# A minibinder against ribosomal protein L10

The binder covers a surface of the 50S ribosomal protein L10 from Bacilli that runs from the positively charged N-terminal helix, across a strand and its adjoining loop, to a largely hydrophobic patch beside another helix.

The target sequence, possibly one domain of the protein: MSKAIERKQELVNQIAEEIKASSSVLIADYRGLNVAEVTELRNNMRNEGLTFKVYKNSLVRRAMEQAGIEGLDEVLTGPNAFAFSADDAVAPARVLNDFAKTTRKLRTKSWCYRRKSSRSS

The starting design, an 81-residue minibinder: PSEREEMEDALEELAQAGLREAKREGYPVELIDAELKPDGSVDIEILAFAADEIADYIERMKRRIREAYEEWLREFRRRRQ

The predicted pose of the binder on its target:
Amino acid sequence: MSKAIERKQELVNQIAEEIKASSSVLIADYRGLNVAEVTELRNNMRNEGLTFKVYKNSLVRRAMEQAGIEGLDEVLTGPNAFAFSADDAVAPARVLNDFAKTTRKLRTKSWCYRRKSSRSS
Amino acid sequence: PSEREEMEDALEELAQAGLREAKREGYPVELIDAELKPDGSVDIEILAFAADEIADYIERMKRRIREAYEEWLREFRRRRQ
């Protein structure tokens, strides 16, 4: 197995673990943001305890499959950034929506919540 | 390793070296993906925040990686003659 294939598989595994650890994942089109805007957004994400990263869509698609999540093929087109929240499922949407009020260039494309099994009582 | 695997690994190393250089220089480059196609051509994708502001840098980096790979490939093939 080439080192290139090994690196990509390791990244897929890392993304899958991030997804599995998250209560929500938000997908956003970040094109058009300047450096200052991106820096502010990353700071806002960090202040809320969120992970905000850019990944290649083909690797995210593989990671979603490993994590048992379906139905995102159409949104995984073009450059995407991904916001992961471990505990607060609405935090990514809140942070991005608040940011978008002052920065009209950011577009949220989609989000998924992890489906919770019924709690046993 | 096969000749194809050696070519893929060389291209990957050049791409990762480019990513390290972009980050060291302070550019908001998040990833560089270089793929060797079956026909021998090289596809390079660079994902970056603020890509419009650094578009010239992005295109120069792609050209640099392609040129370095082509030089490596010429030497690789010369040694196998």
């Amino acid at each position: 197995m080439s080192k290139a294939i090994e690196r990509k598989q390791e990244l897929v595994n890392q993304i899958a673990e991030e997804i599995k650890a998250s209560s929500s994942v938000l997908i956003a089109d970040y094109r058009g943001l300047n450096v200052a805007e991106v820096t502010e957004l990353r700071n806002n994400m960090r202040n809320e305890g969120l992970t905000f990263k850019v990944y290649k869509n083909s690797l995210v698609r593989r990671a979603m499959e490993q994590a048992g999540i379906e139905g995102l093929d159409e949104v995984l087109t073009g450059p995407n950034a991904f916001a992961f929240s471990a505990d607060d499922a609405v935090a990514p949407a809140r942070v991005l929506n608040d940011f978008a009020k002052t920065t009209r260039k950011l577009r949220t494309k989609s989000w998924c919540y992890r489906r919770k099994s019924s709690r046993s009582s | 390793p096969s000749e194809r695997e050696e070519m893929e690994d060389a291209l990957e190393e050049l791409a990762q070296a480019g990513l390290r250089e972009a980050k060291r220089e302070g550019y908001p480059v998040e990833l560089i993906d270089a793929e060797l196609k079956p026909d021998g051509s090289v596809d390079i994708e660079i994902l970056a925040f603020a890509a419009d502001e650094i578009a010239d840098y992005i295109e120069r980096m792609k050209r640099r990686i392609r040129e370095a790979y082509e030089e490596w490939l010429r030497e690789f093939r010369r040694r196998r003659q």

All structures and mutation effects here are inferred from computational predictions, and none is measured.

At the start, the binder's first helix lies against target S2, K3, A4 and R7. Acidic residues on its strands pair with target K8, R42 and K56, and the loop after its second strand sets binder F49 into the hydrophobic patch. Each variant is built on the best design so far and compared with it.

## The loop and strands

The first variant carries F49W. The binder's loop phenylalanine sits among target Y30, V38, R42, F52, V54 and A81. As for the outcome, the binder ends up with better predicted binding.

Tryptophan keeps all those neighbours and adds target K53, while the backbone of binder A48 gains a hydrogen bond to target Y30. The larger ring probably fills the patch more completely. F49W is carried forward.

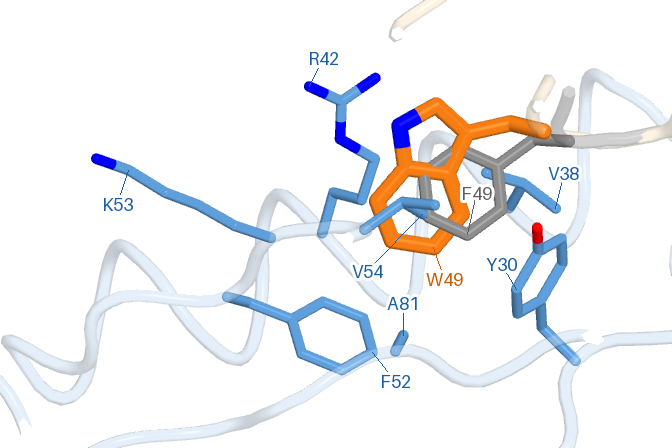
F49W, with the old side chain in gray, the new one in orange, and target residues including Y30, F52 and K53 in blue. Each close-up shows one of several predicted models, with close polar atoms joined by dashes; the discussion ignores those that don't recur across predictions.

Next is L31Q+L47I+A48S. On the binder's strands, L31 grazes target L11 and L47 rests on target V54 and K56, while A48 in the loop bonds to target Y30. Introduce these mutations and what you get is a steep decline in predicted binding.

I47 and S48 preserve their predecessors' contacts, and Q31 only skims the target. Elsewhere, binder E30 loses its salt bridge to target R42 and binder Q16 leaves target R7, although other contacts form. The binder may sit differently, but no single mutation can be blamed.

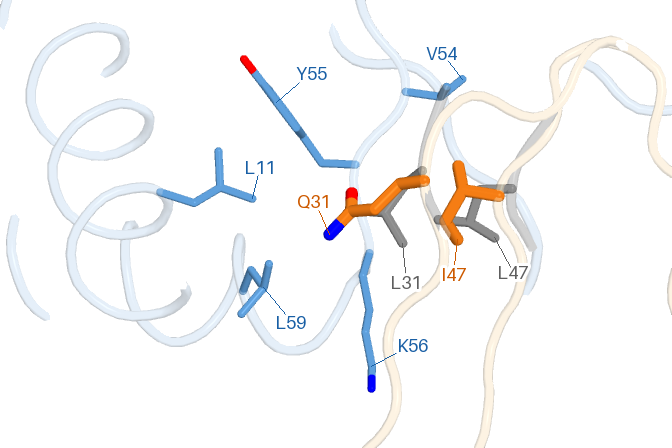
L47I and L31Q near target L11, V54, Y55, K56 and L59.

E30D+L47Y+A48L changes the same region. Binder E30, on the first strand, pairs with target R42 and touches target V54, which binder L47 also contacts; binder A48 holds its backbone bond. With these mutations, the modelled affinity for the target falls sharply.

The variant cannot be placed reliably, so its contacts are unknown. A shorter acid and two bulkier side chains could each disturb the fit.

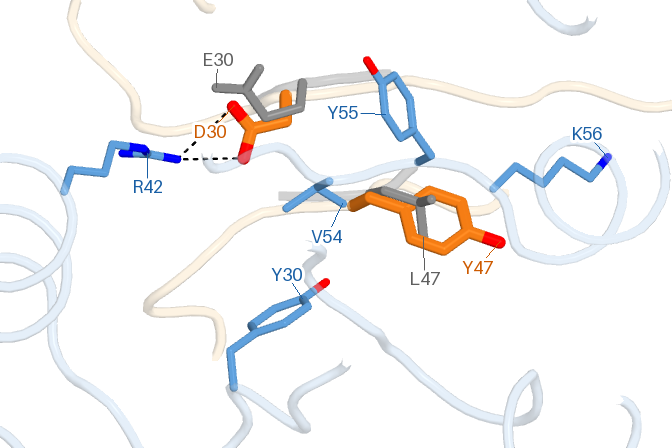
L47Y and E30D with target Y30, R42, V54, Y55 and K56.

L31Q+A50N replaces the lightly engaged strand leucine and a loop alanine that lies against target N34 and V35. Introducing the pair into the binder lowers its predicted affinity.

N50 touches target V35 but not N34, and Q31 stays peripheral. Binder E53 no longer rests against target V35, though the strands gain some contact. The larger residue at position 50 may unsettle the start of the binder's second helix.

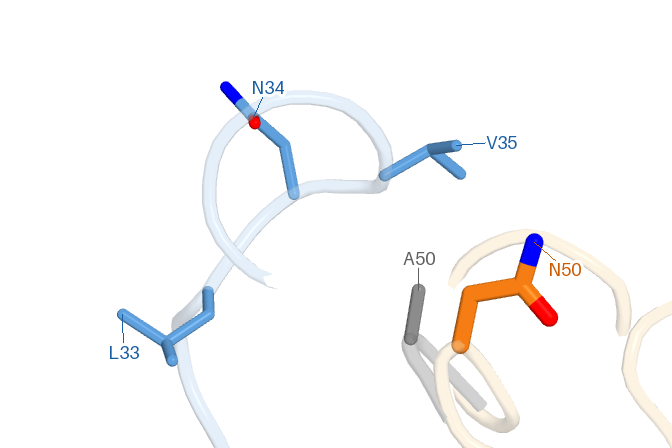
A50N beside target L33, N34 and V35.

A50N is then tested alone, replacing the same alanine against target N34 and V35. In this model, it appears to leave the binder much worse at binding the target.

No dependable binding arrangement emerges. Asparagine is unfavorable in this background, and comparison with the previous variant suggests that L31Q softens its cost.

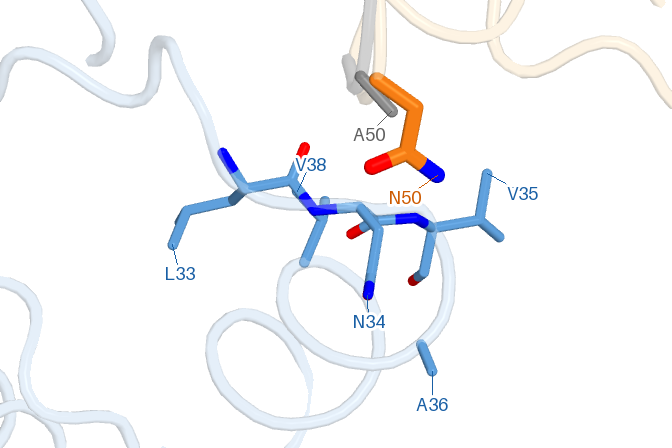
A50N, overlaid on the earlier design's pose, near target N34, V35 and V38.

## The helices and the edge of the loop

Q16W replaces a glutamine on the binder's first helix that lies along target R7. Our model estimates that the mutation diminishes binding.

Tryptophan finds no lasting contact with the target, although binder E13 picks up a salt bridge to target R7. A bulky ring probably has little to bury itself against on this charged surface.

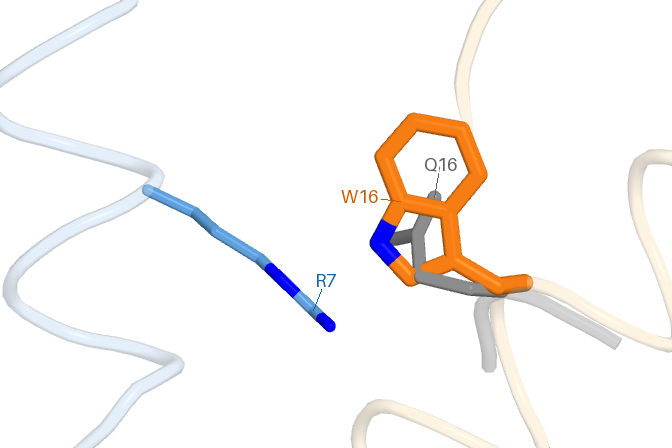
Q16W beside target R7.

A50H puts a polar ring in place of the loop alanine that touches target N34 and V35. As for this mutation, the binder is predicted to end up binding worse.

Histidine reaches target V35 and V38, but binder E53 loses both its packing against target V35 and its hydrogen bond to that residue's backbone. The ring seems to gain its contact at a neighbour's expense.

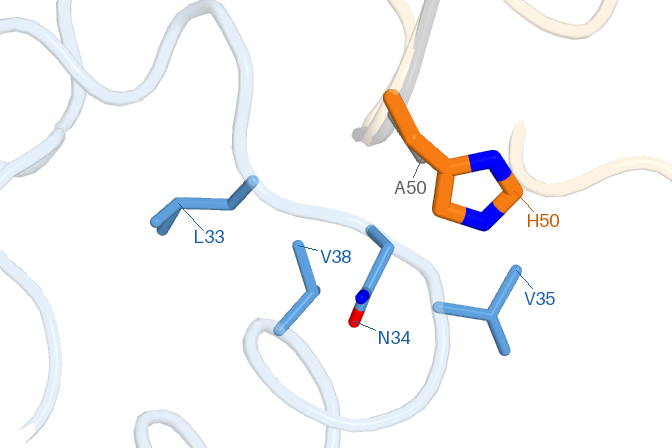
A50H with target L33, N34, V35 and V38.

E13Q+Q16M+E53K involves both helices. Binder E13 pairs with target K3, binder Q16 touches target R7, and binder E53 bonds to the backbone of target V35. Introduce all three and the prediction is a large decline in binding.

The model finds no convincing placement. Removing one negative charge and reversing another plausibly weakens attraction to this basic surface, and lysine cannot accept a hydrogen bond as glutamate does. The individual effects remain unresolved.

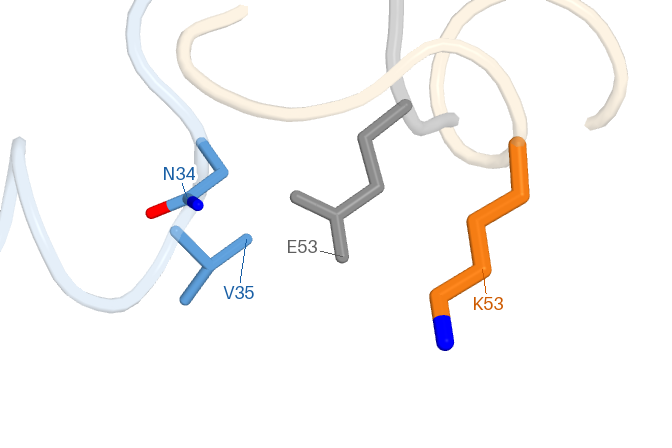
E53K, overlaid on the earlier design's pose, beside target N34 and V35.

## The first strand and the hydrophobic patch

E30Q+D33A neutralizes two acids on the binder's first strand. E30 forms a salt bridge with target R42, and D33 with target K8 and K56. With both mutations, the computed affinity falls a long way.

The binder's position becomes uncertain. Lost charge pairing is a likely cause, though this variant cannot show which acid matters more.

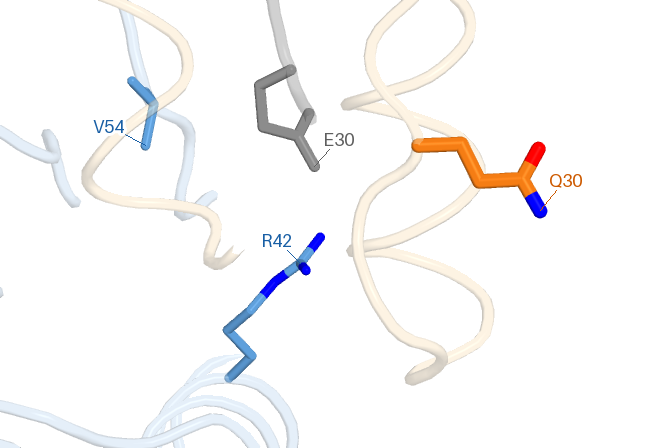
E30Q, overlaid on the earlier design's pose, near target R42 and V54.

L31Q+W49F changes the leucine that brushes target L11 and returns the tryptophan in the hydrophobic patch to phenylalanine. Introducing these mutations lowers the binder's expected affinity.

Q31 now bonds to the backbone of target V54 and leans on target Y55. However, F49 does not reach target K53, and binder A48 loses its bond to target Y30. This reverses the gains seen with F49W, pointing to the smaller ring as the likely cost.

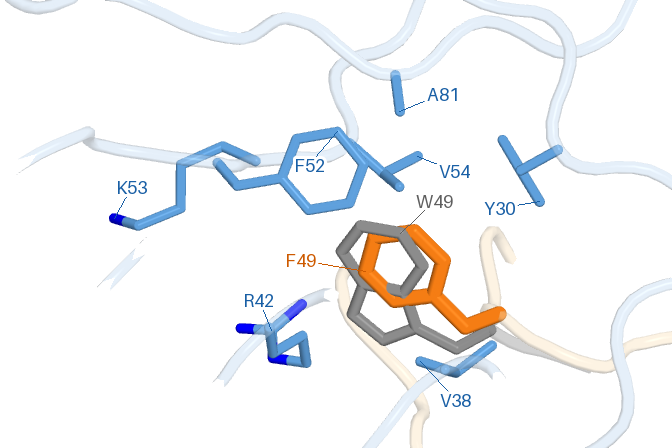
W49F among target Y30, V38, R42, F52, K53, V54 and A81.

## Around target V35

A50F places a hydrophobic ring where the binder's alanine meets target N34 and V35. In this model, the mutation appears to leave the binder far worse at binding.

Like histidine, phenylalanine touches target V35 and V38 while binder E53 loses its hold on target V35. Two rings of different polarity cause the same loss, which suggests a problem of bulk.

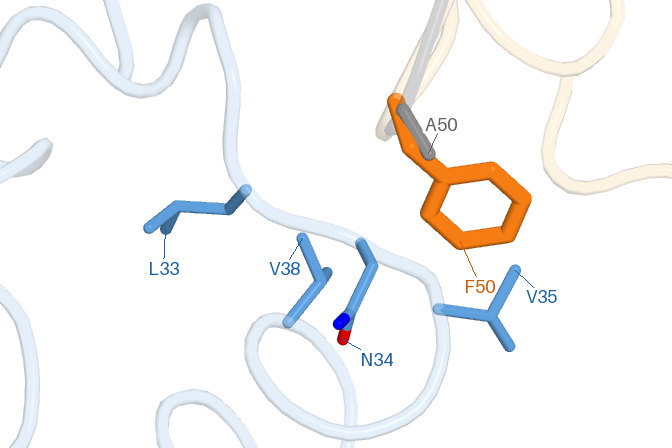
A50F with target L33, N34, V35 and V38.

E8H+A50M changes that alanine again, along with binder E8, a first-helix residue that touches and hydrogen-bonds to target S2. Our model estimates that the pair greatly diminishes binding.

There is no trustworthy structure from which to read contacts. Methionine may crowd the loop's edge, as the rings seem to, but E8H could also contribute.

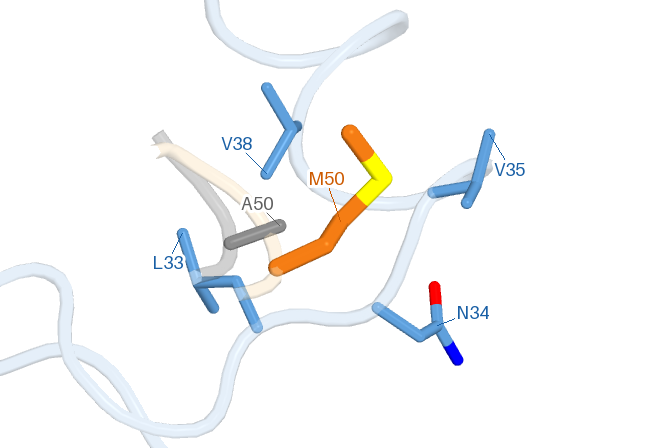
A50M near target L33, N34, V35 and V38.

E53L replaces the second-helix glutamate that rests on target V35 and bonds to its backbone. As for this variant, predicted binding ends up much worse.

The binder has no well-defined position on the target. Leucine offers hydrophobic surface, but its side chain cannot form a hydrogen bond, so the glutamate's polar end probably matters.

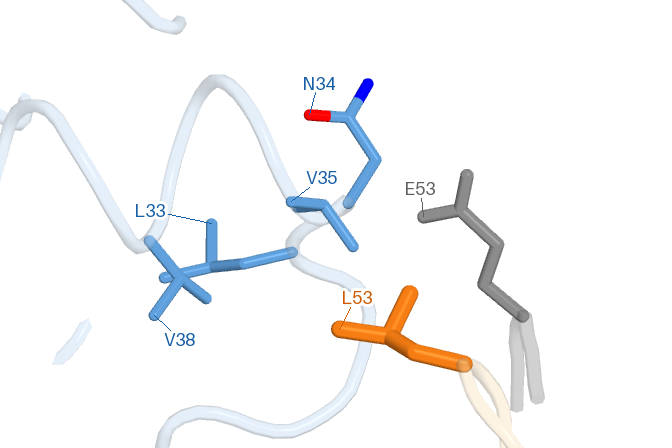
E53L, overlaid on the earlier design's pose, near target N34, V35 and V38.

## Along the target's N-terminal helix

E12D+L31Q shortens a first-helix acid that touches target K3 and A4 and pairs with target R7. It also replaces the strand leucine near target L11. Introduce the two and what you get is an improvement in predicted binding.

D12 keeps the salt bridge and the contact with target A4, while binder E5 and D9 gain contacts at the target's N terminus. Q31 bonds to the backbone of target V54 and lies against target Y55. The shorter acid may let the helix settle while glutamine secures the strand, but neither mutation is isolated. Both join F49W in the best design so far.

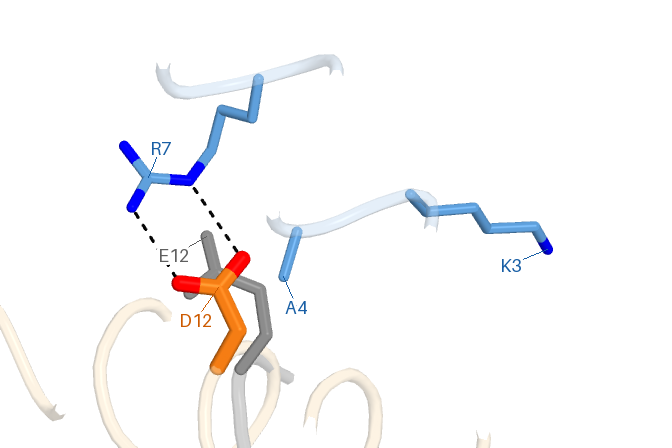
E12D with target K3, A4 and R7.

Q16E puts a negative charge on the binder residue lying along target R7. With this mutation, the predicted affinity falls steeply.

E16 does form a salt bridge with target R7. Meanwhile, binder Q31 loses its contacts with target V54 and Y55, and binder E30 leaves target V54. The new pairing may shift the binder at the strand's expense, so an attractive local contact need not help the whole interface.

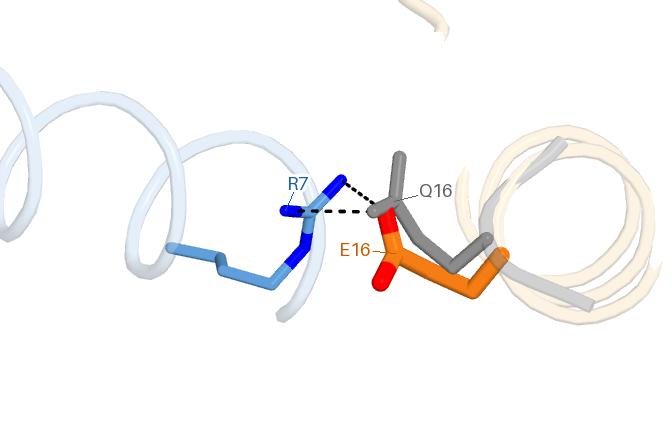
Q16E beside target R7.

## The first helix and the loop together

E5H+W49L+D52N spans the interface. Binder E5 touches target M1 and S2 and bonds to the former's backbone, binder W49 fills the hydrophobic patch, and binder D52, on the second helix, just brushes target G32. Introducing these mutations greatly lowers the modelled affinity.

The resulting complex is too uncertain to interpret. Leucine probably cannot cover the patch as tryptophan does, although the other mutations may share responsibility.

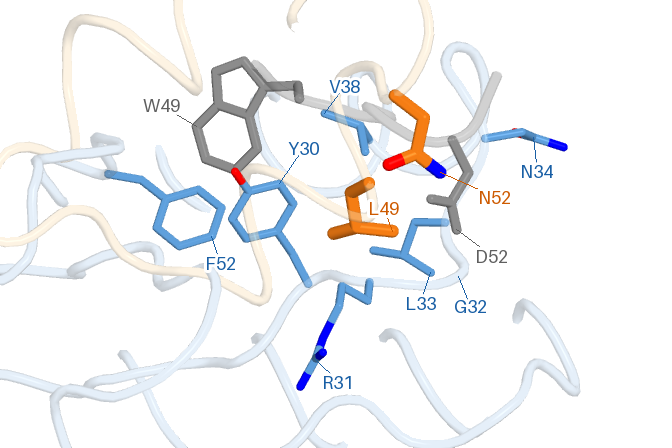
W49L and D52N, overlaid on the earlier design's pose, near target Y30, G32, V38 and F52.

E8L+A48S+A50N replaces the glutamate bonded to target S2 and both alanines flanking binder W49. Binder A48 bonds through its backbone to target Y30, and binder A50 meets target N34 and V35. In this model, the combination appears to leave the binder better at binding the target.

L8 only skims target S2, A4 and I5, S48 keeps the backbone bond, and N50 touches target V35. The backbone of binder A34 gains a hydrogen bond to target K8. However, binder E5 loses its bond to target M1, and binder E30 leaves target R42 and V54.

These contacts do not readily explain the gain. A50N was strongly unfavorable alone in an earlier background, so its effect may depend on the surrounding sequence. All three mutations are carried forward.

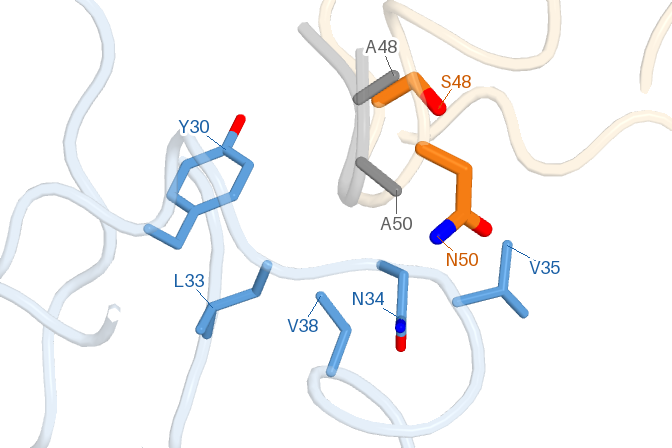
A50N and A48S with target Y30, L33, N34, V35 and V38.

D9E+W49D lengthens a first-helix aspartate that bonds to target S2 and the backbones of target K3 and A4. It also swaps the tryptophan in the hydrophobic patch for an acid. Our model estimates that the pair severely diminishes binding.

No reliable placement remains. A small, charged side chain is probably a poor match for the patch, and the longer acid may also disturb the hydrogen bonds at the target's N terminus.

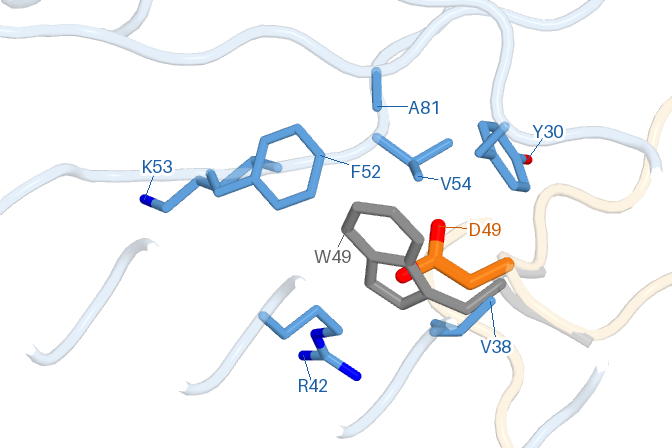
W49D, overlaid on the earlier design's pose, among target Y30, V38, R42, F52 and V54.

## The whole interface

The best design overall carries E8L+E12D+L31Q+A48S+F49W+A50N. Its interface is confidently modelled, and it is predicted to bind far better than the starting design.

Its sequence: PSEREEMLDALDELAQAGLREAKREGYPVEQIDAELKPDGSVDIEILSWNADEIADYIERMKRRIREAYEEWLREFRRRRQ

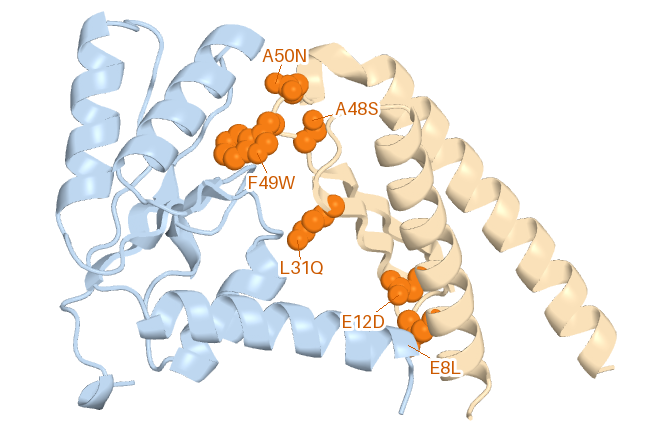
The final complex, with the target in pale blue, the binder in pale orange, and side chains that differ from the start as orange spheres.

The predictions favor a large aromatic residue at binder position 49, covering the patch around target Y30, V38, F52 and V54. Tryptophan there is the only improvement traced to a single mutation. Beside it, they favor small residues at position 48, whose backbone bonds to target Y30, and glutamate at position 53 against target V35. Binder position 50 accommodates alanine, or asparagine in the final combination.

Along the basic surface, the favored design uses short acids: binder D9 at the target's N terminus, binder D12 against target R7, and binder D33 between target K8 and K56. Binder E45 also pairs with target K56, and binder L47 covers target V54 to K56. Neutral glutamines at binder positions 16 and 31 meet target R7 and Y55, respectively. Several of these residues are never varied alone, so their individual importance is less certain.

The predictions argue against shrinking or charging binder position 49, placing bulky side chains at position 50, replacing E53 with leucine, exchanging Q16 for tryptophan or glutamate, and removing several interface acids at once.